Side-chain substitutions in a minibinder against a DUF4783 protein

The target was a DUF4783 domain-containing protein from Rhodanobacteraceae.

Target sequence: MHRMIAITMLFALLALPAFAQQDAEQQKIAYLIDSVATLQGATFIRNGTEYDAKHAADHMRLKLRFAGSRVKTAEDFITYCGTGSSISGIKYTIRFRDGRVVDSATFLLGKLAEYEIGHEDHALIPPVH

Starting minibinder sequence: MALRKRPVSPEDLEALRAKVREIEEEILRILDAAERAGGGPEFSESALEELFFEAAEEAADEFPDVPDEVIEREMLELARRIRERRR

This is the structural model for those sequences.
Amino acid sequence: MHRMIAITMLFALLALPAFAQQDAEQQKIAYLIDSVATLQGATFIRNGTEYDAKHAADHMRLKLRFAGSRVKTAEDFITYCGTGSSISGIKYTIRFRDGRVVDSATFLLGKLAEYEIGHEDHALIPPVH
Amino acid sequence: MALRKRPVSPEDLEALRAKVREIEEEILRILDAAERAGGGPEFSESALEELFFEAAEEAADEFPDVPDEVIEREMLELARRIRERRR
């Protein structure tokens, strides 16, 4: 009886970090896709074709669907799904309302940093109690 | 443009499916060549994932007016057919 409990607890302890890491990365990827989908007044440029924010997010979801084992982290998602066409070699870009043009990967890396800072700050500052 | 929510025209769907057949033939030729060169199953599956990823991107890039959900459906069916043939 005690040996079965100890084995179960050890097995569960060894598994928890992997599930937590995998879930955390999926939440970051969802945040990145949502950050694209909700952009206002932005134009996404892919292979010289202009798309609105919603269609750009849909394209990144399509690439993620076929990414398989190559996307495990949010950084992998940016590299393989958010950076550019592997066929043409042309990087995706975002033209903002003010006319500023930024690489899609640069925008996504900035959003990832914002996400990570927000969650790190909450972990370092306990709730009021 | 990006605001199109209407059903895919029969012409666009037919053109997409013709492209998908071309991709399928190319992938099968590549896999046959890799098998003759002595590639193993694990190596072949990793290479296959790469081929499907690039093919899905190529199809989406060539058919910008076709909704990505339609592209995804056709490419998932292609992947299924190829994997079934490899047994």

All structures and binding outcomes described here were computed rather than measured.

The first design made the substitution Leu3→Val in a binder loop, where leucine grazed the target's His55. This binder was predicted to bind about as tightly as the starting sequence, which remained the template, the best design so far. Valine made no lasting contact, suggesting that the original touch mattered little.

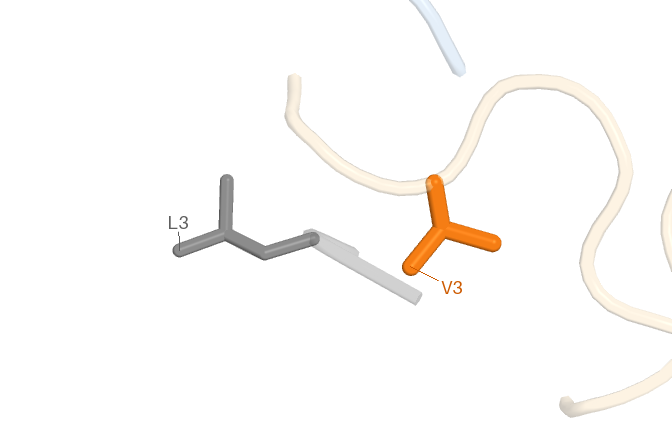
Leu3→Val, with the old binder laid onto the new pose, the old side chain gray and the new one orange; target residues, blue elsewhere, are too distant to be drawn. In every panel, a dashed line is a polar contact in that particular model; the text counts only contacts that most of the models share.

The second design combined Ala60→Phe in helix 2 with Asp68→Phe in helix 3. Ala60 had brushed the target's Arg46, His59 and Leu62, while Asp68 lay against target Asp58 and Leu62 and hydrogen-bonded to the His59 backbone. For this variant, predicted affinity fell far below the template's. No reliable bound arrangement emerged. One or both rings may have crowded the interface, but their effects could not be separated.

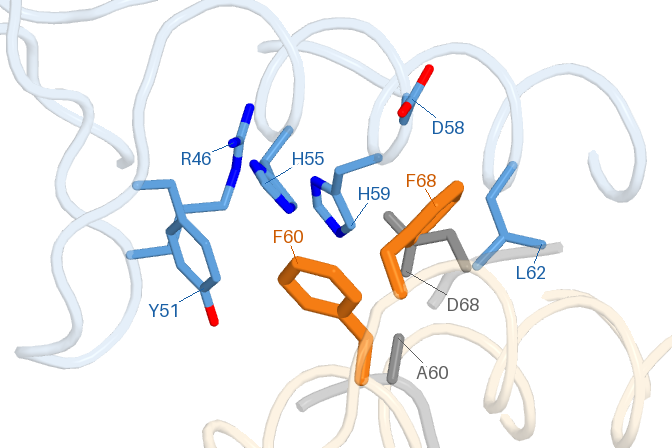
Ala60→Phe and Asp68→Phe, with target Arg46, Tyr51, His55, Asp58, His59 and Leu62.

Glu72→Ile replaced a helix 3 glutamate that rested against the target's Leu62 and Arg65 and formed a salt bridge with the arginine. The substitution pushed predicted binding sharply downward, and the binder could not be placed with confidence. Isoleucine cannot pair with a positive charge, and its branched shape may also have fitted poorly.

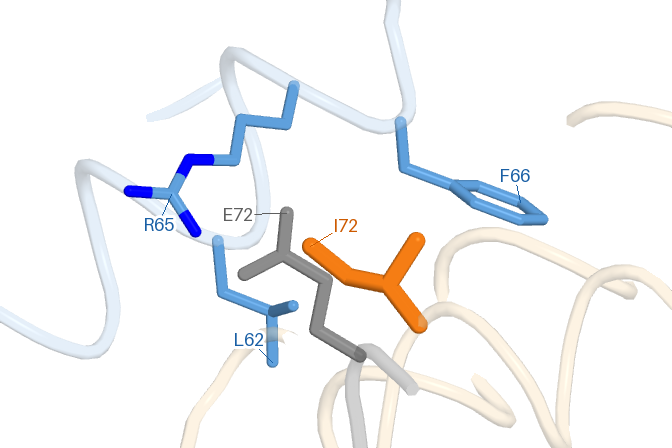
Glu72→Ile, with target Leu62, Arg65 and Phe66.

Ala2→Leu enlarged a loop residue that touched the target's Asp52. Next to the template, this variant was predicted to bind better, and it became the new template. Leucine had no persistent partner on the target, so the contacts did not explain the gain.

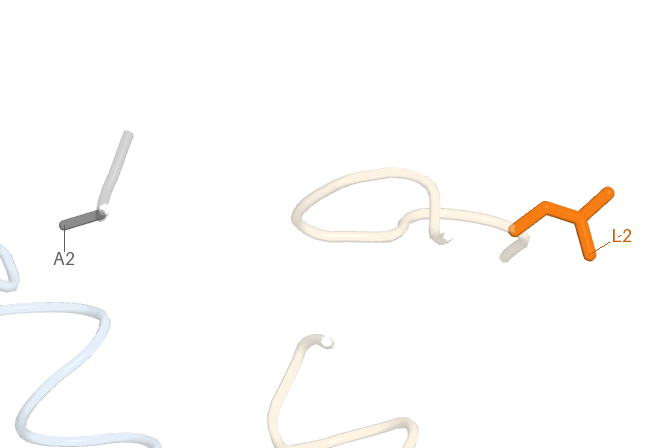
Ala2→Leu, with the old binder laid onto the new pose and no target residue near enough to draw.

Glu58→Gln removed a charge from helix 2, where the glutamate leaned on the target's Ile87. The resulting binder was predicted to bind more tightly, and the substitution was carried forward. Glutamine kept the same contact, and a neutral amide was perhaps easier to accommodate beside a hydrophobic side chain.

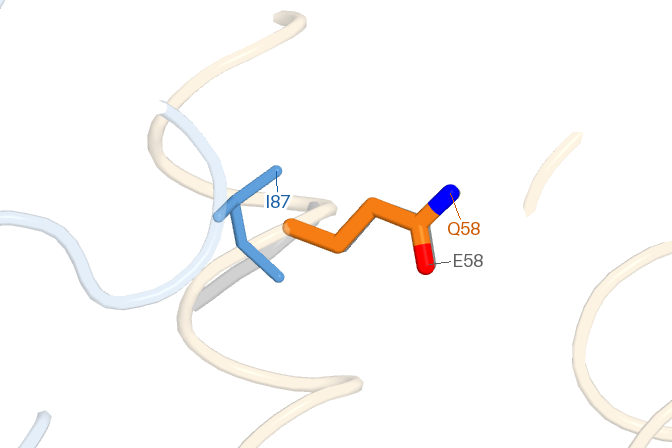
Glu58→Gln beside target Ile87.

Glu50→Val changed a helix 2 residue that only just reached the target's Arg70. For this variant, computed affinity stayed about level, and the template was retained. Valine's contact was equally faint, suggesting that the opposite charges had not formed an important pair.

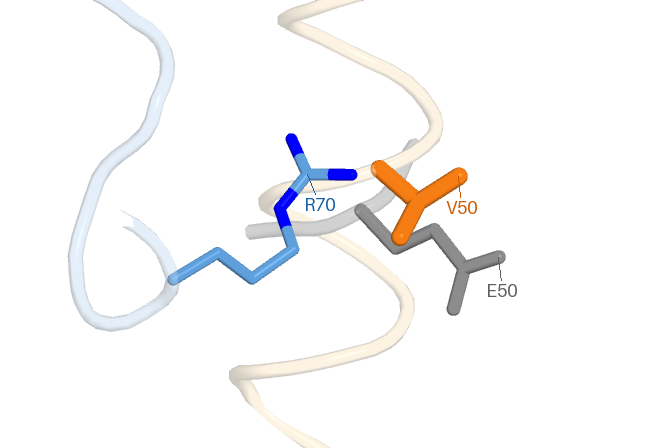
Glu50→Val beside target Arg70.

Glu57→His altered a helix 2 residue that nestled against the target's Lys63, Ser85 and Ile87, with a salt bridge to Lys63 and hydrogen bonds to the side chain and backbone of Ser86. The change drove predicted binding steeply downward and left no credible model of the complex. A largely neutral ring probably could not replace a carboxylate that both balanced a charge and accepted hydrogen bonds.

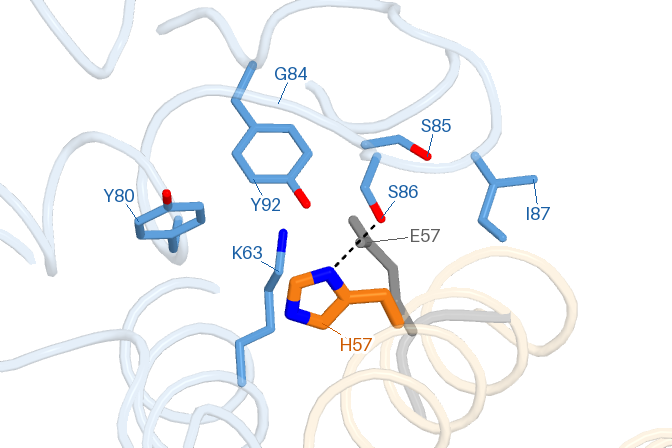
Glu57→His, with target Lys63, Tyr80, Gly84, Ser85, Ser86, Ile87 and Tyr92.

Glu72→Gly removed the side chain that touched target Leu62 and paired with Arg65. Compared with the template, the variant was predicted to bind worse. Glycine merely skimmed the target's Leu62, Arg65 and Phe66, and the salt bridge was gone. That loss plausibly hurt both variants at this position, while the larger penalty for isoleucine suggested an added problem of shape.

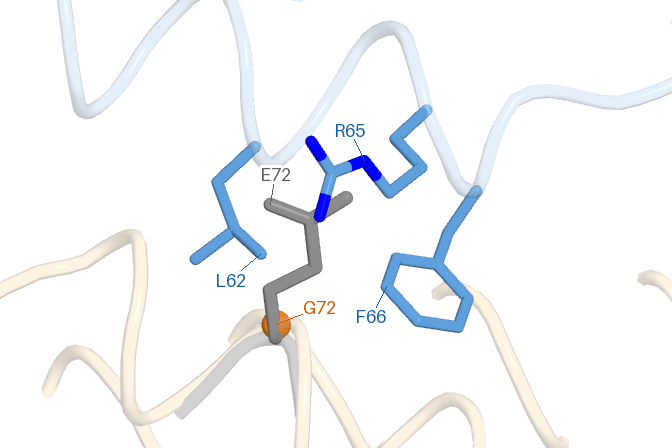
Glu72→Gly, with target Leu62, Arg65 and Phe66.

Lys5→His in the loop was combined with Phe52→Leu in helix 2. The old residues lightly touched the target's His55 and Phe66, respectively. This binder was expected to bind much like the template, which stayed in place. His5 had no stable contact, Leu52 still grazed target Phe66, and binder Glu49 lost its hydrogen bond to the backbone of target Ser69. Both substituted positions appeared peripheral.

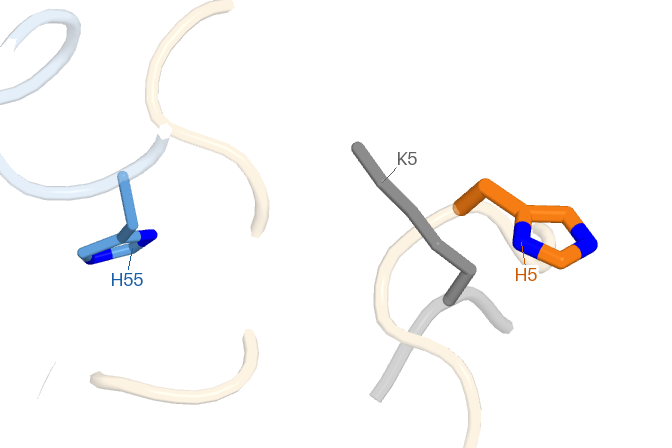
Lys5→His beside target His55.

Phe53→Met replaced a helix 2 ring lodged among the target's Lys63, Phe66, Ala67, Arg70 and Tyr80. For this variant, predicted affinity dropped greatly, and its position on the target was uncertain. Methionine is also hydrophobic, but its slender, flexible chain probably could not fill the site as a broad aromatic ring did.

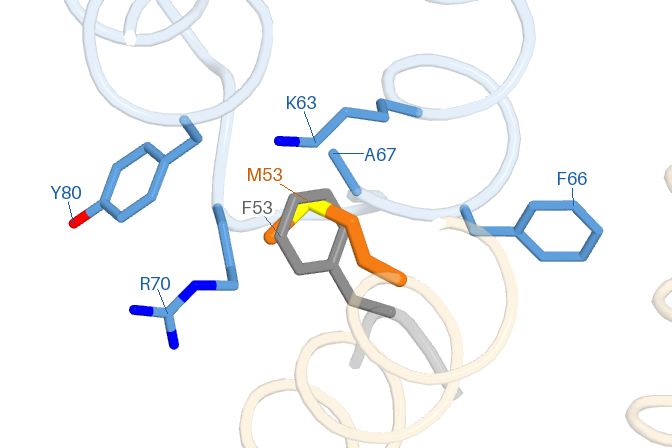
Phe53→Met, with target Lys63, Phe66, Ala67, Arg70 and Tyr80.

Glu49→Val changed a helix 2 residue that hydrogen-bonded to both the backbone and the side chain of target Ser69. The substitution sent modelled binding far downward, with no dependable bound structure. Valine's side chain can form neither bond and is less suited to a helix, and either property may have contributed.

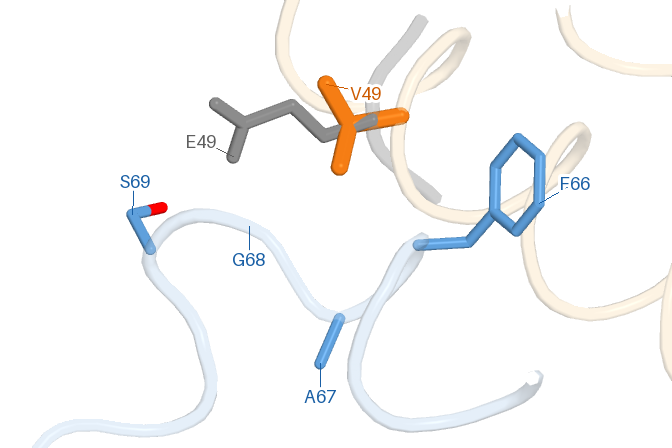
Glu49→Val, with the variant laid onto the earlier design's pose, near target Phe66, Ala67, Gly68 and Ser69.

Ile71→Leu exchanged a helix 3 residue for its isomer at a contact with the target's Leu62. Next to the template, the variant was predicted to bind far worse. The new leucine made no sustained contact with the target. Moving the branch point may have spoiled a close fit or disturbed the binder's own packing, although the lost contact hardly explained so large an effect.

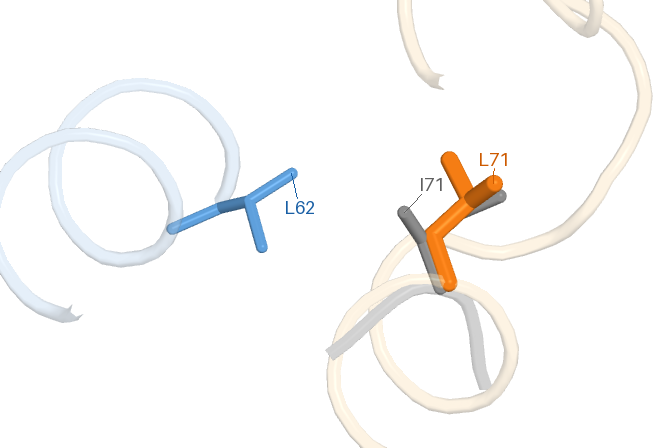
Ile71→Leu beside target Leu62.

Glu54→Lys in helix 2 was paired with Asp68→Leu in helix 3. Glu54 had brushed target Ile87, and Asp68 in this template rested on target His59 and Leu62. The binder was predicted to hold the target more tightly and became the template. Its Lys54 hydrogen-bonded to the backbone of target Ser86, and Leu68 lay against target His55, Asp58 and His59. Elsewhere, binder Glu49 gained contact with target Gly68, and binder Phe53 with target Ser86. Binder Gln58 lost its contact with target Ile87, and binder Asp61 its hydrogen bond to target Ser85. The gain may have come from lysine's new bond or from removing a negative charge near target Asp58, but neither substitution was tested alone.

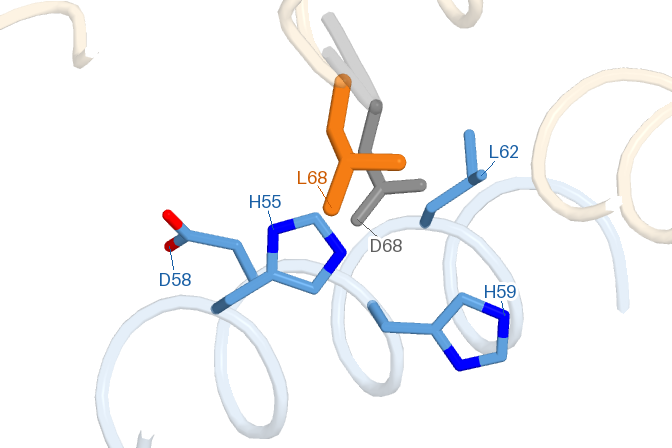
Asp68→Leu, with target His55, Asp58, His59 and Leu62.

Arg4→Asn altered a loop residue with no regular contact on the target. For this variant, expected affinity remained about level, and the template was kept. Asparagine found no partner either, which probably explained why the lost charge made little difference.

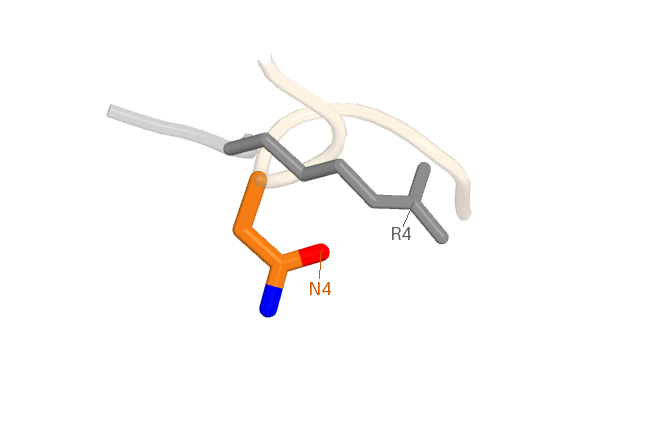
Arg4→Asn, with no target residue near enough to draw.

Glu50→Val was then made in the current template, where the glutamate still grazed target Arg70. It moved predicted binding in neither direction to any real extent and was not adopted. Valine now sat against Arg70, but the closer contact apparently brought no net benefit.

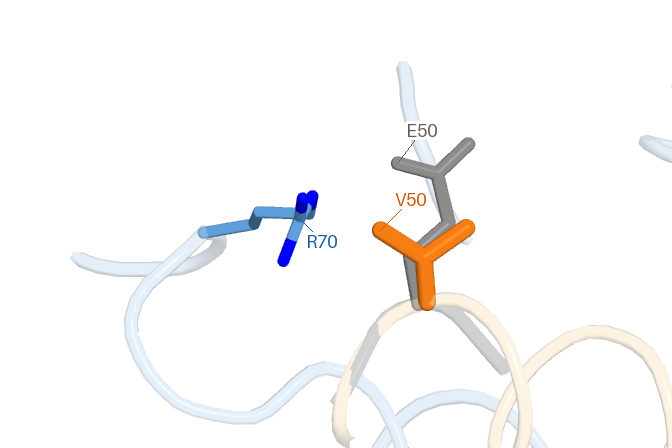
Glu50→Val and the neighbouring target Arg70.

Glu57→Trp replaced the glutamate that now touched target Lys63, Ser85, Ser86 and Ile87, formed a salt bridge with Lys63, and hydrogen-bonded to both serines and Tyr92. Relative to the template, the variant was predicted to bind much worse, and no trustworthy complex was obtained. As with histidine, a ring seemed unable to satisfy this cluster of polar groups.

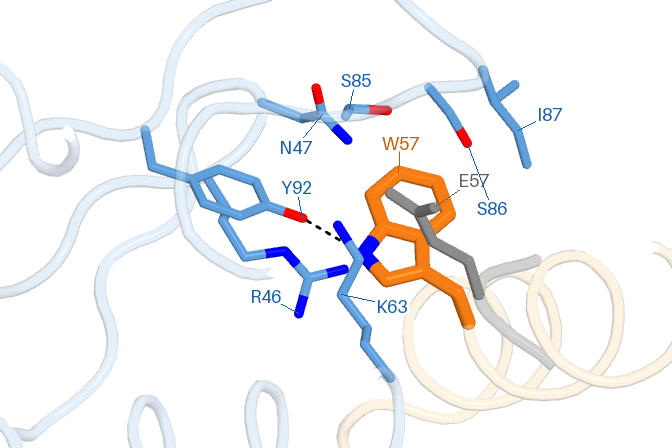
Glu57→Trp, with target Arg46, Asn47, Lys63, Ser85, Ser86, Ile87 and Tyr92.

Leu76→Ala and Ala79→Glu were made together in helix 3. Leu76 had lain against target Arg65 and Phe66, whereas Ala79 had no consistent contact. This binder was predicted to bind about as tightly as the template and did not replace it. Ala76 scarcely reached those target residues, but Glu79 formed a salt bridge with Arg65. The new charge pair may have offset the lost packing, or both changes may have been minor.

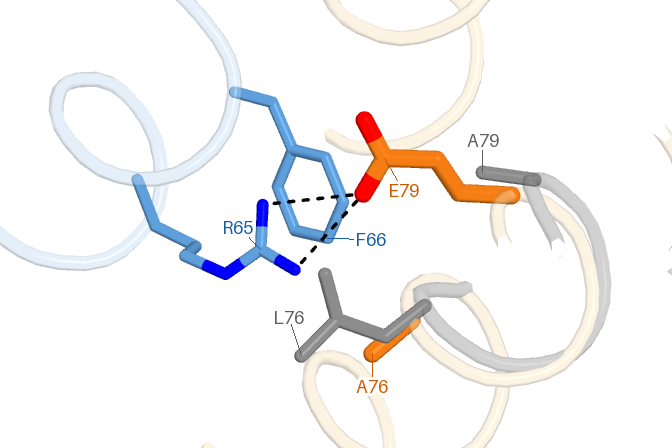
Leu76→Ala and Ala79→Glu, with target Arg65 and Phe66.

Leu3→Val was repeated, with the loop leucine now brushing the target's Lys54. For this variant, computed affinity held roughly steady, leaving the template unchanged. Valine again made no lasting contact, consistent with a position at the margin of the interface.

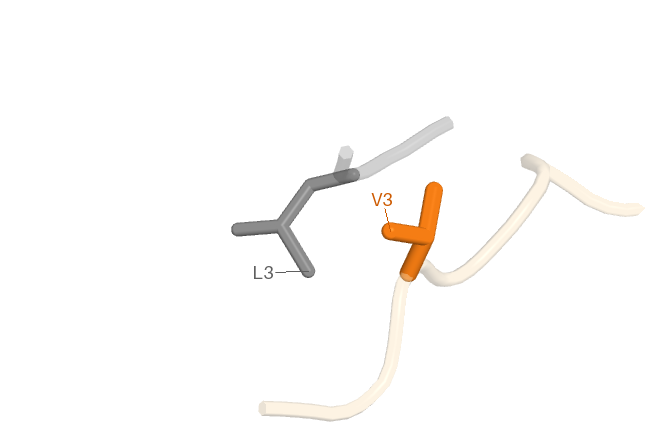
Leu3→Val, with the old binder laid onto the new pose and no target residue within drawing distance.

Phe53→Trp enlarged the ring that sat against target Lys63, Phe66, Ala67 and Ser86. The substitution left predicted binding essentially where it was and was not carried forward. Tryptophan kept those contacts, reached target Tyr80 and hydrogen-bonded to its backbone. Binder Lys54, Ala56 and Glu57 gained contacts with target Ile87, Leu62 and His59, respectively, but Glu57 lost its hydrogen bond to target Ser85 and its packing against Ser86 and Ile87. These gains and losses may have cancelled. Taken with the methionine result, this suggested a preference for an aromatic ring.

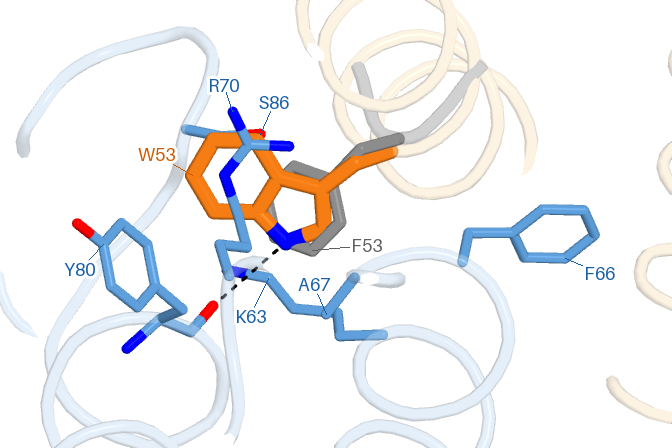
Phe53→Trp, with target Lys63, Phe66, Ala67, Arg70, Tyr80 and Ser86.

The best design overall was the thirteenth, which carried Ala2→Leu, Glu54→Lys, Glu58→Gln and Asp68→Leu. It was predicted to bind far better than the starting minibinder, and its interface was modelled with confidence.

Final sequence: MLLRKRPVSPEDLEALRAKVREIEEEILRILDAAERAGGGPEFSESALEELFFKAAEQAADEFPDVPLEVIEREMLELARRIRERRR

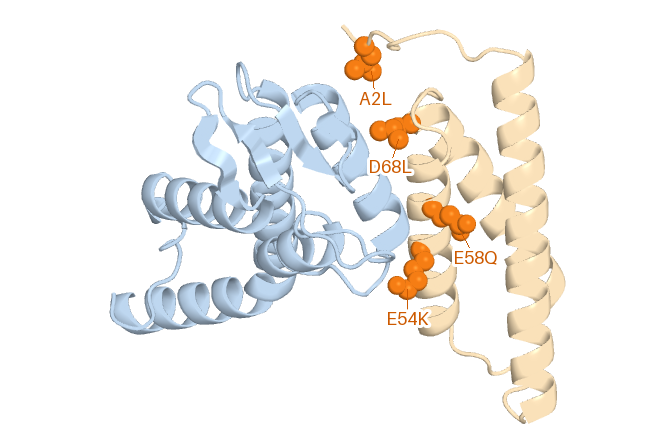
The whole final complex, with the target pale blue, the binder pale orange and the side chains that differ from the start shown as orange spheres.

Against this target, the predictions favored acidic side chains at particular sites on binder helices 2 and 3. Glu57 engaged target Lys63, Ser85, Ser86 and Tyr92, Glu49 bonded to target Ser69, and Glu72 paired with target Arg65. They also favored phenylalanine or tryptophan at binder position 53, against target Phe66, and isoleucine over leucine at position 71, although that residue was not among the final design's firm contacts. Binder Ala56, Met75 and Leu76 added packing around target Phe66, and binder Asp61 met target Arg46 and Asn47, but none of these was varied alone.

Negative charge was not favored everywhere. The predictions preferred glutamine at binder position 58 and, as a pair, lysine at 54 and leucine at 68. Leucine at position 2 helped for no evident reason, while the changes tried at positions 3, 4, 5, 50 and 52 mattered little. The changes to avoid, by these predictions, were replacing the binder's glutamates at 49, 57 or 72, giving up the ring at 53, shifting the branch at 71, and placing phenylalanines at 60 and 68 together.